# Minibinder design against a PPOX class oxidoreductase

The target is a PPOX class F420-dependent oxidoreductase from an unclassified Chloroflexota bacterium, possibly a single domain of it.

Target sequence: MADEKPSIQFSERQRAYLAYPHYAVLATLSADGSPQLSTTWFGLEGDKIVINIEKESLKARHIKRDPRVAISIPHGGRYVAIKGRAEFDENQDQTEARADLIKLGYRYYGSIEGMNQVESFGSAPRLTIYIIPEKITSVGV

Starting binder sequence: MKSNMSQKEKERYLLEQLKIIKDLKEKGKLSQKDRVEVVEYLAKKLGVDEEVIAIIVILVIQSGKVDDSHIKVFRKFSN

Here is the predicted structure of the unmutated complex.
Amino acid sequence: MADEKPSIQFSERQRAYLAYPHYAVLATLSADGSPQLSTTWFGLEGDKIVINIEKESLKARHIKRDPRVAISIPHGGRYVAIKGRAEFDENQDQTEARADLIKLGYRYYGSIEGMNQVESFGSAPRLTIYIIPEKITSVGV
Amino acid sequence: MKSNMSQKEKERYLLEQLKIIKDLKEKGKLSQKDRVEVVEYLAKKLGVDEEVIAIIVILVIQSGKVDDSHIKVFRKFSN
């Protein structure tokens, strides 16, 4: 029986840093292997990073083809950076995917009124993605 | 007077209230102030964080539909 590799865990200091809604930079891989960067919201669920992106976006196409990702969460010379793999259900329920987006909106806007700003993101289908850490690096954290 | 609802009672009540909210929105009778007040009321009534109700109300307003998927969201975020 093959044992599952132990999950990589964030330290308490890293968790405290990630509790604040810093903007994150996501790296995905193009078809030719070159990196693509984009700014995104993130959340933390257990030891997984959660992001929510448009299902038909360029970064979603990258991740569907090659699940290797990196995400850096910088602030003022400090950062937590995660190298990992994207996990997602391509057929995920769209009500739940939209709910995940709205929940991230609450984290970043910080109020019920601010959550209404999520309506400006349009009605395009969403994809909730979990980034499973394989290596965590931090500076100043 | 009922002070505690079972989970099943909460879900049924929420579903009923979401249908009313959908109908009010369709009739143009659901202002932004009304949305805030409804969220506050339902969160208190159901004993959950306002965030949970706000997510679900926004889902209904955006989709124009109420179905069991909203109850699945309620279960997911109420724990």
């Amino acid at each position: 029986m093959a044992d599952e590799k132990p999950s990589i865990q964030f330290s308490e200091r890293q968790r405290a840093y990630l509790a604040y809604p810093h903007y994150a930079v996501l790296a995905t891989l193009s078809a030719d292997g070159s990196p693509q960067l984009s700014t995104t919201w993130f959340g933390l669920e257990g030891d997984k990073i959660v992001i929510n992106i448009e299902k038909e976006s360029l970064k979603a196409r990258h991740i569907k083809r090659d699940p290797r990702v990196a995400i850096s969460i910088p602030h003022g010379g400090r950062y937590v950076a995660i190298k990992g793999r994207a996990e997602f259900d391509e057929n995920q329920d769209q009500t739940e995917a939209r709910a995940d987006l709205i929940k991230l909106g609450y984290r970043y806007y910080g109020s019920i009124e601010g959550m209404n700003q999520v309506e400006s993101f349009g009605s395009a289908p969403r994809l909730t993605i979990y980034i499973i850490p394989e290596k965590i690096t931090s500076v100043g954290v | 007077m009922k002070s505690n609802m079972s989970q099943k009672e909460k879900e049924r009540y929420l579903l009923e209230q979401l249908k009313i909210i959908k109908d009010l929105k369709e009739k143009g009778k659901l202002s932004q102030k009304d949305r805030v007040e409804v969220v506050e009321y339902l969160a208190k009534k159901l004993g959950v964080d306002e965030e949970v109700i706000a997510i679900i109300v926004i889902l209904v307003i955006q989709s124009g539909k109420v179905d069991d998927s909203h109850i699945k969201v309620f279960r997911k975020f109420s724990n």

The site is a largely helical stretch of the target from about Thr95 to Phe121, including a loop around Ile112. The binder, 79 residues long, faces it mainly with helices 2, 3 and 4. Below, residues numbered 95 or higher are the target's, and the rest are the binder's. All structures and outcomes here are a structural model's predictions, plausible but untested by experiment.

## Trial 1: F77Y

F77Y leaves predicted binding about the same. In helix 4, tyrosine rests against Ala99 and Lys103 as phenylalanine does, and adds a hydrogen bond to Asp100. That bond may merely replace bonds to water. Phe77 stays.

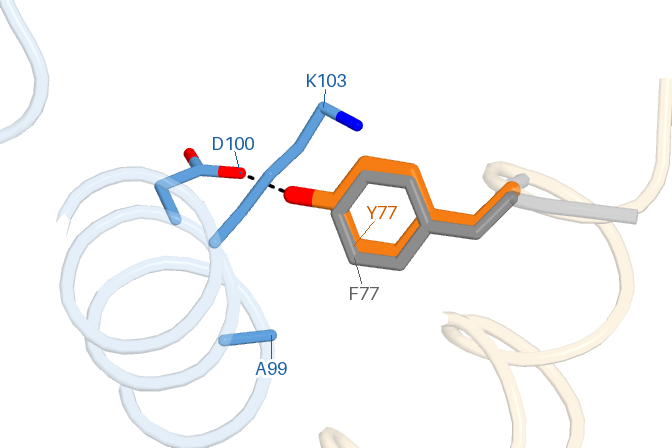
F77Y beside Ala99, Asp100 and Lys103, with the old side chain gray, the new one orange and target residues blue. These views use one predicted model apiece and draw its polar contacts as dashes; only those that persist from model to model count as bonds in the text.

## Trial 2: K72T

K72T has essentially no predicted effect. Threonine still touches Glu96 but cannot form lysine's salt bridge, and the Arg35 bridge to Glu119 also disappears. Neither pairing seems essential here. The starting design stands.

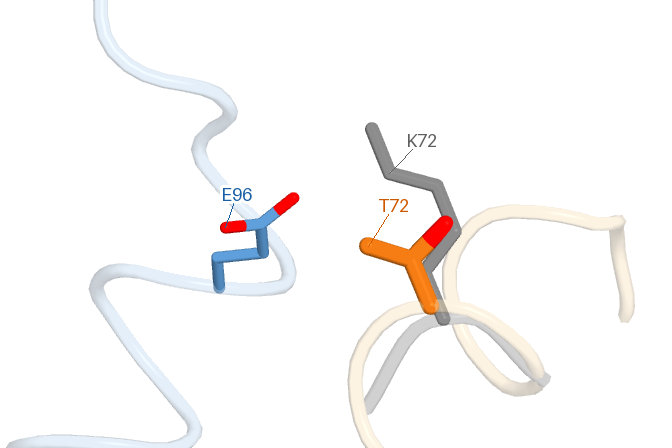
K72T next to Glu96.

## Trial 3: L59F

L59F is predicted to weaken binding greatly and is dropped. Leu59, in helix 3, nestles among Thr95, Arg98, Ala99 and Ile102. The variant cannot be placed reliably on the target, so its contacts are unknown, but a rigid ring may be too bulky here.

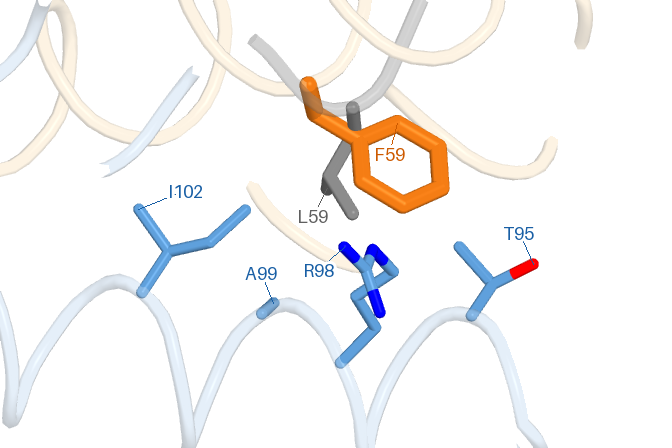
L59F with Thr95, Arg98, Ala99 and Ile102.

## Trial 4: A54F

With A54F, computed binding goes up. Alanine in helix 3 reaches only Met115, whereas phenylalanine also meets Ile102, Tyr106, Ile112 and Val118, probably filling a hydrophobic hollow. Elsewhere, Arg35 gains contact with Met115, and Ile61 and Gln62 make new contacts with Glu119. This becomes the best design so far.

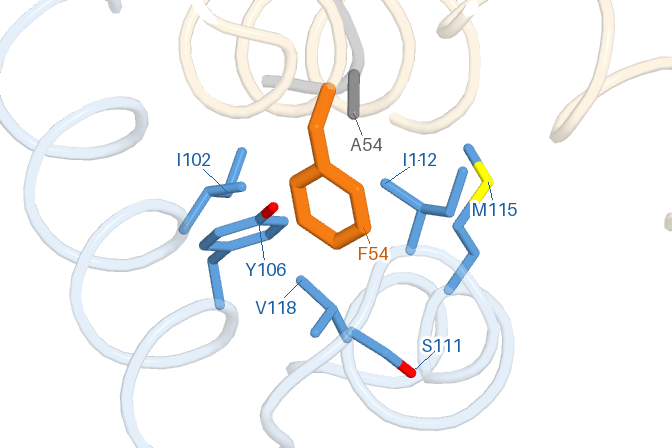
A54F among Ile102, Tyr106, Ile112, Met115 and Val118.

## Trial 5: E51D, F54V, V73T, F77W

Together, E51D, F54V, V73T and F77W give a large predicted loss and are discarded. Val54 no longer reaches Ile102, Met115 or Val118, and Thr73 only grazes the target. Asp51 keeps the salt bridge to Lys103, and Trp77 still lies against that lysine. Emptying the hollow is a likely cause, though it is not isolated.

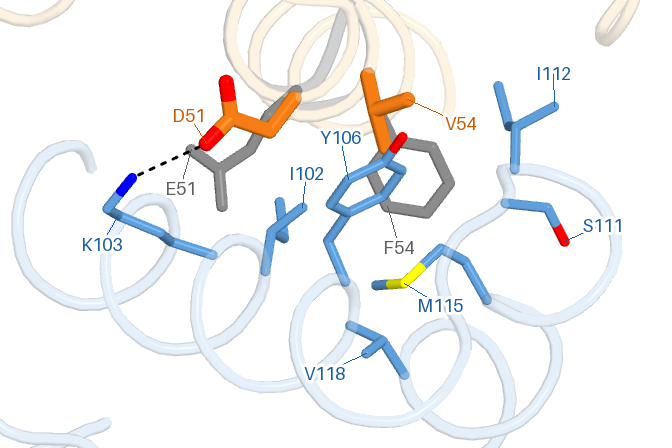
F54V and E51D with Ile102, Lys103, Tyr106, Ile112, Met115 and Val118.

## Trial 6: E51D, I55K, Q62H, K72I

Computed binding falls sharply with E51D, I55K, Q62H and K72I, so none is kept. No dependable complex emerges. One suspect is Lys55, which puts a positive charge where isoleucine covers Ala99, Ile102 and Lys103. His62 may also disturb glutamine's hydrogen bonds to the backbone of Val118 and Glu119.

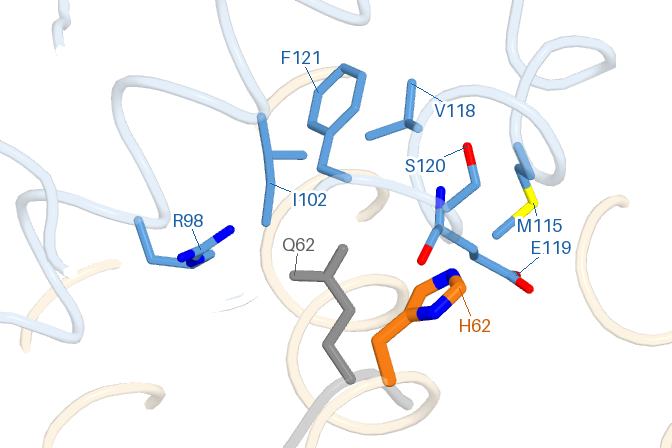
Q62H laid onto the earlier design's pose, near Arg98, Val118 and Glu119.

## Trial 7: V36I

V36I makes little predicted difference. Either side chain in helix 2 leans on Ile112, and the extra carbon finds no new partner. Val39 loses touch with Ile112, and Ser69 loses its hydrogen bond to Thr95. Val36 remains.

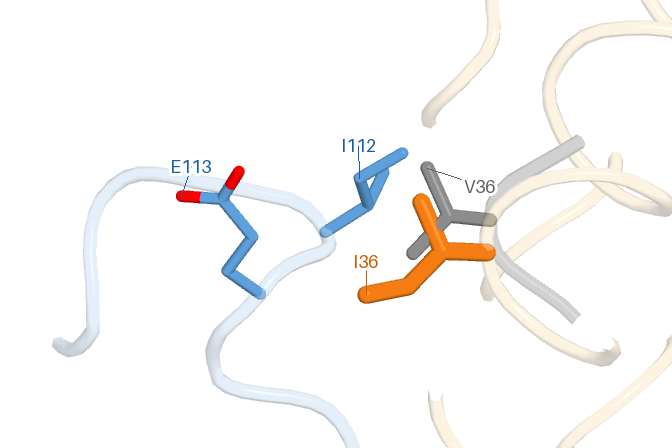
V36I beside Ile112 and Glu113.

## Trial 8: Q32H, E40K

Q32H and E40K, both in helix 2, are predicted to strengthen binding. His32 preserves glutamine's hydrogen bond to Asn116, and Lys40 settles against Ile112, which glutamate only brushes. The positive charge may also suit nearby Glu113. Arg35 gains a hydrogen bond to Asn116, while Val39 and Val57 reach Met115. Both substitutions carry forward, their separate contributions unknown.

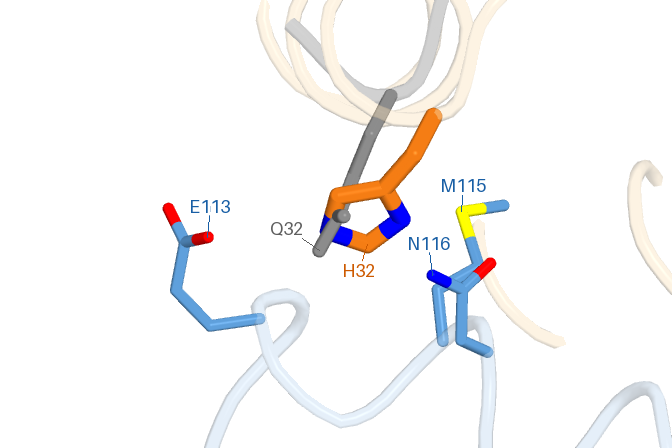
Q32H near Glu113, Met115 and Asn116.

## Trial 9: R35I, V36I, F54A, I58V

The predicted effect of R35I, V36I, F54A and I58V is strongly negative. Ile35 cannot make arginine's polar bonds to Asn116 and Glu119, and Ile36 hardly reaches Ile112. Ala54 gives up Ile102, Tyr106 and Val118, while Val58 withdraws from Val118 and Glu119. Polar and hydrophobic losses probably both matter. The trial 8 design stands.

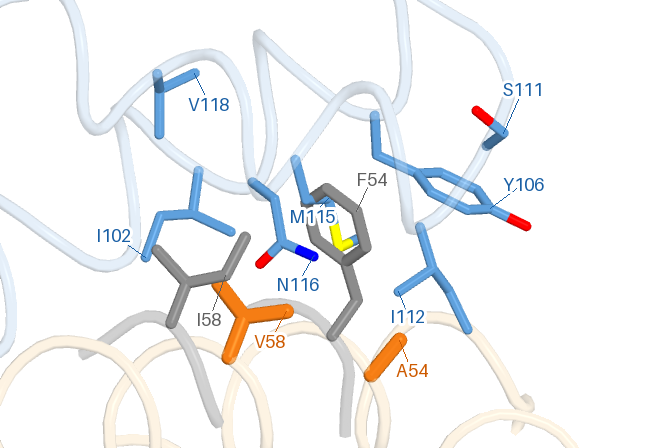
F54A and I58V with Ile102, Tyr106, Ile112, Met115 and Val118.

## Trial 10: E51K

E51K is predicted to weaken binding. This helix 3 position still touches Tyr106, but its salt bridge with Lys103 is gone. Two positive charges now sit close together, so repulsion may add to the cost. Glu51 stays.

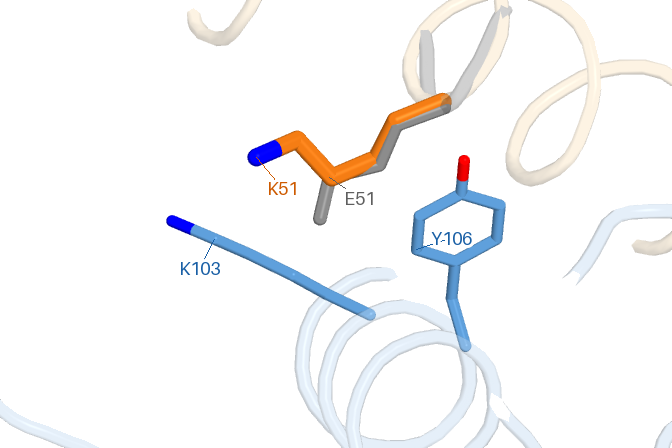
E51K beside Lys103 and Tyr106.

## Trial 11: V39A, E50V, E51D, K72Q

Computed binding goes down with V39A, E50V, E51D and K72Q, and the set is dropped. Ala39 loses Met115 and most of its hold on Ile112, and Gln72 cannot form a salt bridge with Glu96. Val50 and Asp51 retain their predecessors' contacts. His32 and Arg35 lose their hydrogen bonds to Asn116, and their side of the interface gains bonds to Glu113, from His32 and Lys40, that apparently do not compensate.

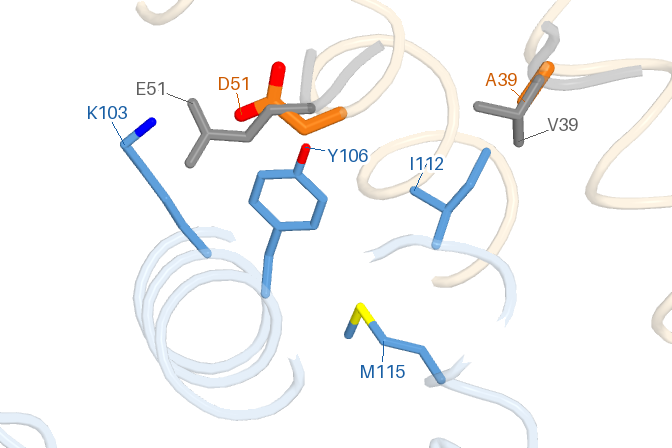
E51D and V39A with Lys103, Tyr106, Ile112 and Met115.

## Trial 12: H32Q, I55W, Q62W, S69N

H32Q, I55W, Q62W and S69N bring a steep predicted loss and are set aside. The binder's placement is too uncertain to read contacts from. Tryptophan may overcrowd Ile55's place against Ala99, Ile102 and Lys103, but the other substitutions replace hydrogen-bonding residues and could contribute.

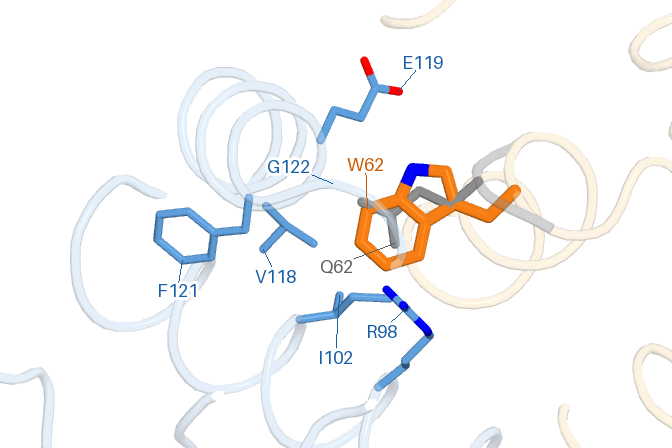
Q62W near Arg98, Ile102, Val118, Glu119 and Phe121.

## Trial 13: V36F, K40R, I58F, L59A

V36F, K40R, I58F and L59A are predicted to weaken binding severely. Ala59 retains only a faint contact with Ile102, and Arg40 has no consistent partner. Phe58 meets the same residues as isoleucine, while Phe36 trades Glu113 for Ser111. The added rings apparently cannot offset the vacated leucine site and His32's separation from Asn116. None is kept.

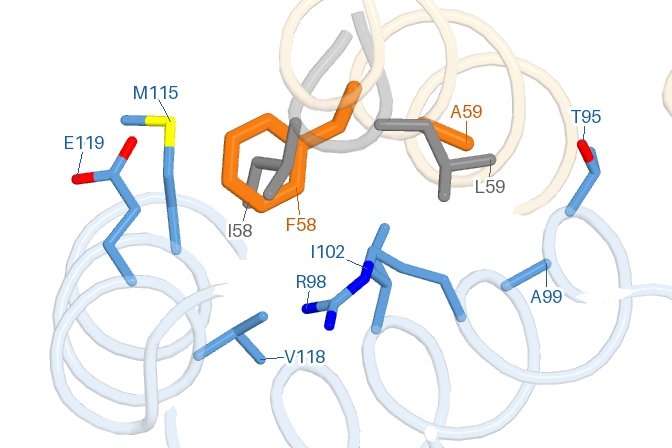
I58F and L59A with Thr95, Arg98, Ala99, Ile102, Met115 and Val118.

## Trial 14: E51N, L59I, S69A, F77H

A large predicted loss follows E51N, L59I, S69A and F77H. Neutral Asn51 forfeits the Lys103 salt bridge, Ile59 misses Arg98, Ala69 cannot hydrogen-bond to Thr95, and His77 leaves Ala99 and Lys103. Even conservative substitutions may add up when each gives something away. The best design so far is unchanged.

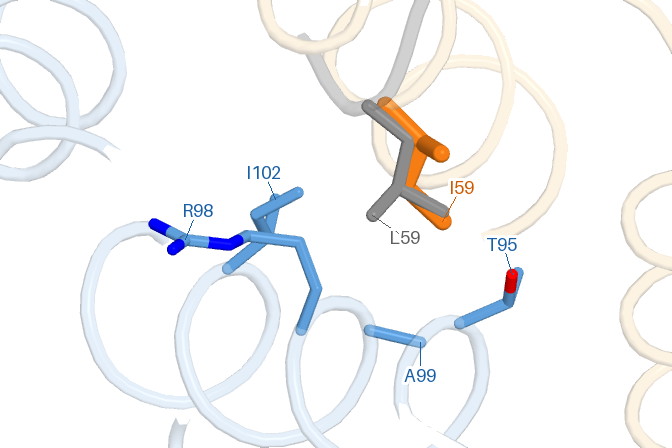
L59I among Thr95, Arg98, Ala99 and Ile102.

## Trial 15: R12E

Computed binding holds level with R12E. Neither side chain at this helix 1 position engages the target, which probably explains why reversing the charge matters so little. Arg12 stays.

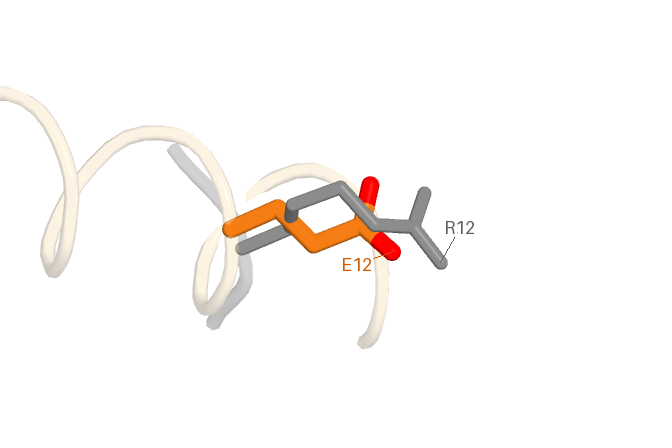
R12E, with no target residue close enough to draw.

## Trial 16: I21V, R35K, V36I, F77L

I21V, R35K, V36I and F77L yield a predicted gain, and all carry forward. Lys35 maintains arginine's links to Met115, Asn116 and Glu119, and Ile36 stays on Ile112. Val21 and Leu77 make no lasting target contact. Lys25 gains a salt bridge to Glu119 and Phe54 reaches Gly114, but Glu51 now touches Lys103 without a salt bridge. The extra charge pair may help, though these mixed changes do not clearly explain the gain.

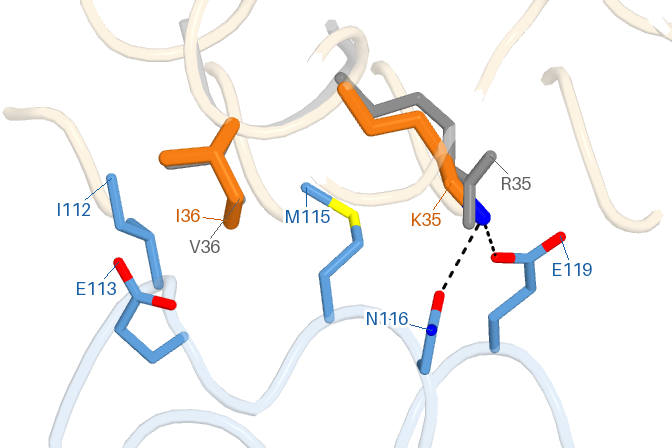
R35K and V36I with Ile112, Glu113, Met115, Asn116 and Glu119.

## Trial 17: Q62W

Q62W alone leaves computed binding roughly unchanged. At this helix 3 position, tryptophan spreads across Arg98, Leu101, Ile102, Glu119 and Phe121 through Ser123. It keeps glutamine's hydrogen bond to the Glu119 backbone but loses those to Arg98 and the Val118 backbone, perhaps an even trade. This tolerance suggests that trial 12's loss involves its other substitutions. Gln62 stays.

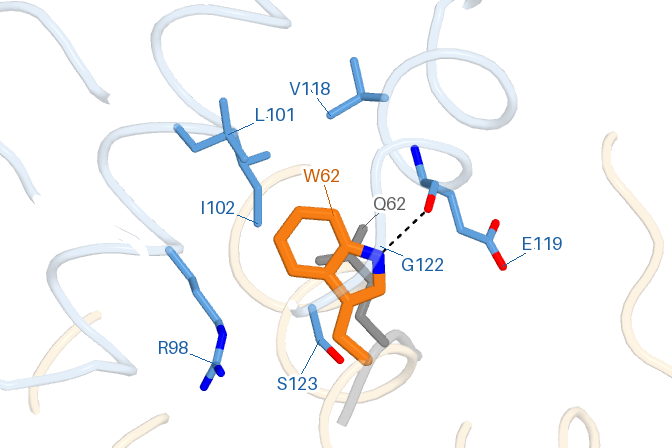
Q62W with Arg98, Leu101, Ile102, Val118, Glu119, Gly122 and Ser123.

## Trial 18: H32Q, K40V, E51F, Q62M

For H32Q, K40V, E51F and Q62M, the predicted effect is heavily negative, and the set is discarded. Gln32 loses the Asn116 hydrogen bond, and Val40 falls short of Ile112. Phe51 touches Lys103 and Tyr106 without offering a charge, while Met62 replaces hydrogen bonds with nonpolar contact. Lys25's salt bridge and Lys35's bond to Asn116 also vanish, suggesting a broad loss of polar anchoring.

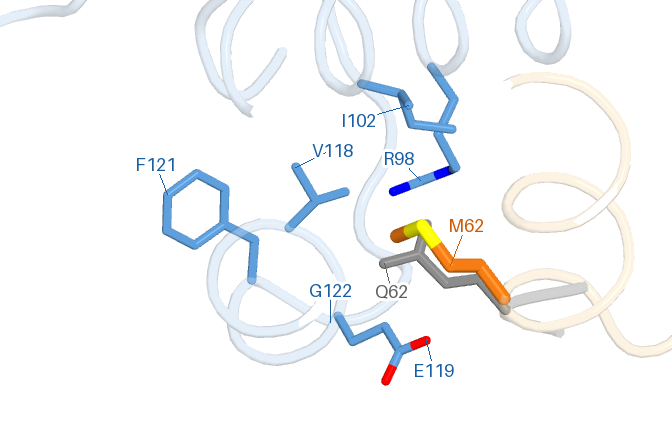
Q62M near Arg98, Ile102, Val118, Glu119 and Phe121.

## Trial 19: L59V

L59V lowers computed binding. The shorter valine keeps Arg98 and Ala99 but no longer reaches Thr95 or Ile102. Since the larger phenylalanine also gives a predicted loss, this spot seems to favor leucine's size and shape. Leu59 stays.

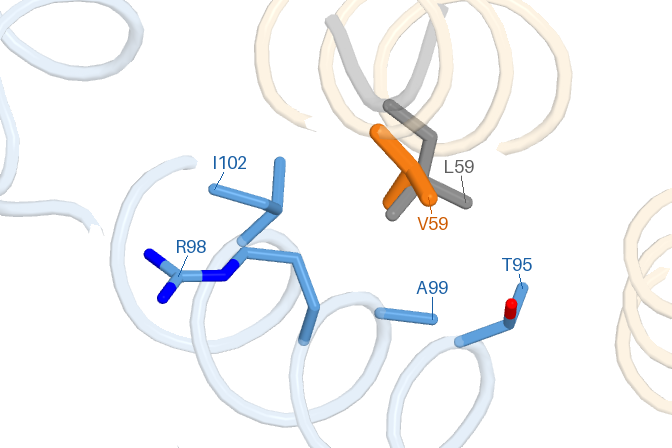
L59V among Thr95, Arg98, Ala99 and Ile102.

## The final design

The best design overall comes from trial 16 and carries I21V, Q32H, R35K, V36I, E40K, A54F and F77L. It is predicted to bind far better than the starting design, with a confidently modelled interface.

Final binder sequence: MKSNMSQKEKERYLLEQLKIVKDLKEKGKLSHKDKIEVVKYLAKKLGVDEEVIFIIVILVIQSGKVDDSHIKVFRKLSN

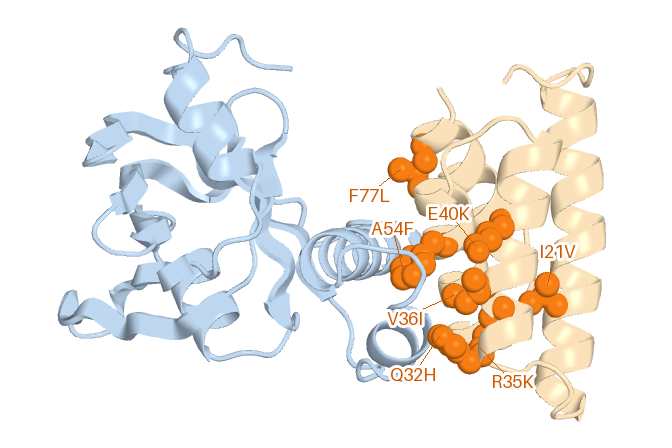
The whole final complex, with the target pale blue, the binder pale orange and side chains that differ from the start as orange spheres.

## What this target wants from a binder

The predictions favor a close-fitting hydrophobic core on binder helix 3. The clearest evidence supports phenylalanine at 54, filling the space among target residues Ile102, Tyr106, Ile112, Met115 and Val118, and leucine at 59, between Thr95 and Ile102. Ile55 and Ile58 complete this core, though they are altered only in combinations.

Around the core, the favored design uses helix 2 to cover Ile112 with Ile36, Val39 and Lys40. It offers hydrogen bonds to Asn116 from His32 and Lys35, and positive charges to Glu119 from Lys25 and Lys35. Glutamate is preferred to lysine at 51, near Lys103, although the final design lacks that salt bridge. Position 62 accepts either hydrogen-bonding glutamine or broad tryptophan, and positions 12, 72 and 77 also tolerate some change.

The predictions argue against shrinking 54, resizing 59 or placing a positive charge at 51. More tentatively, they discourage charge or bulk at 55 and the loss of hydrogen bonds to Asn116. Extra contacts alone do not guarantee a predicted gain.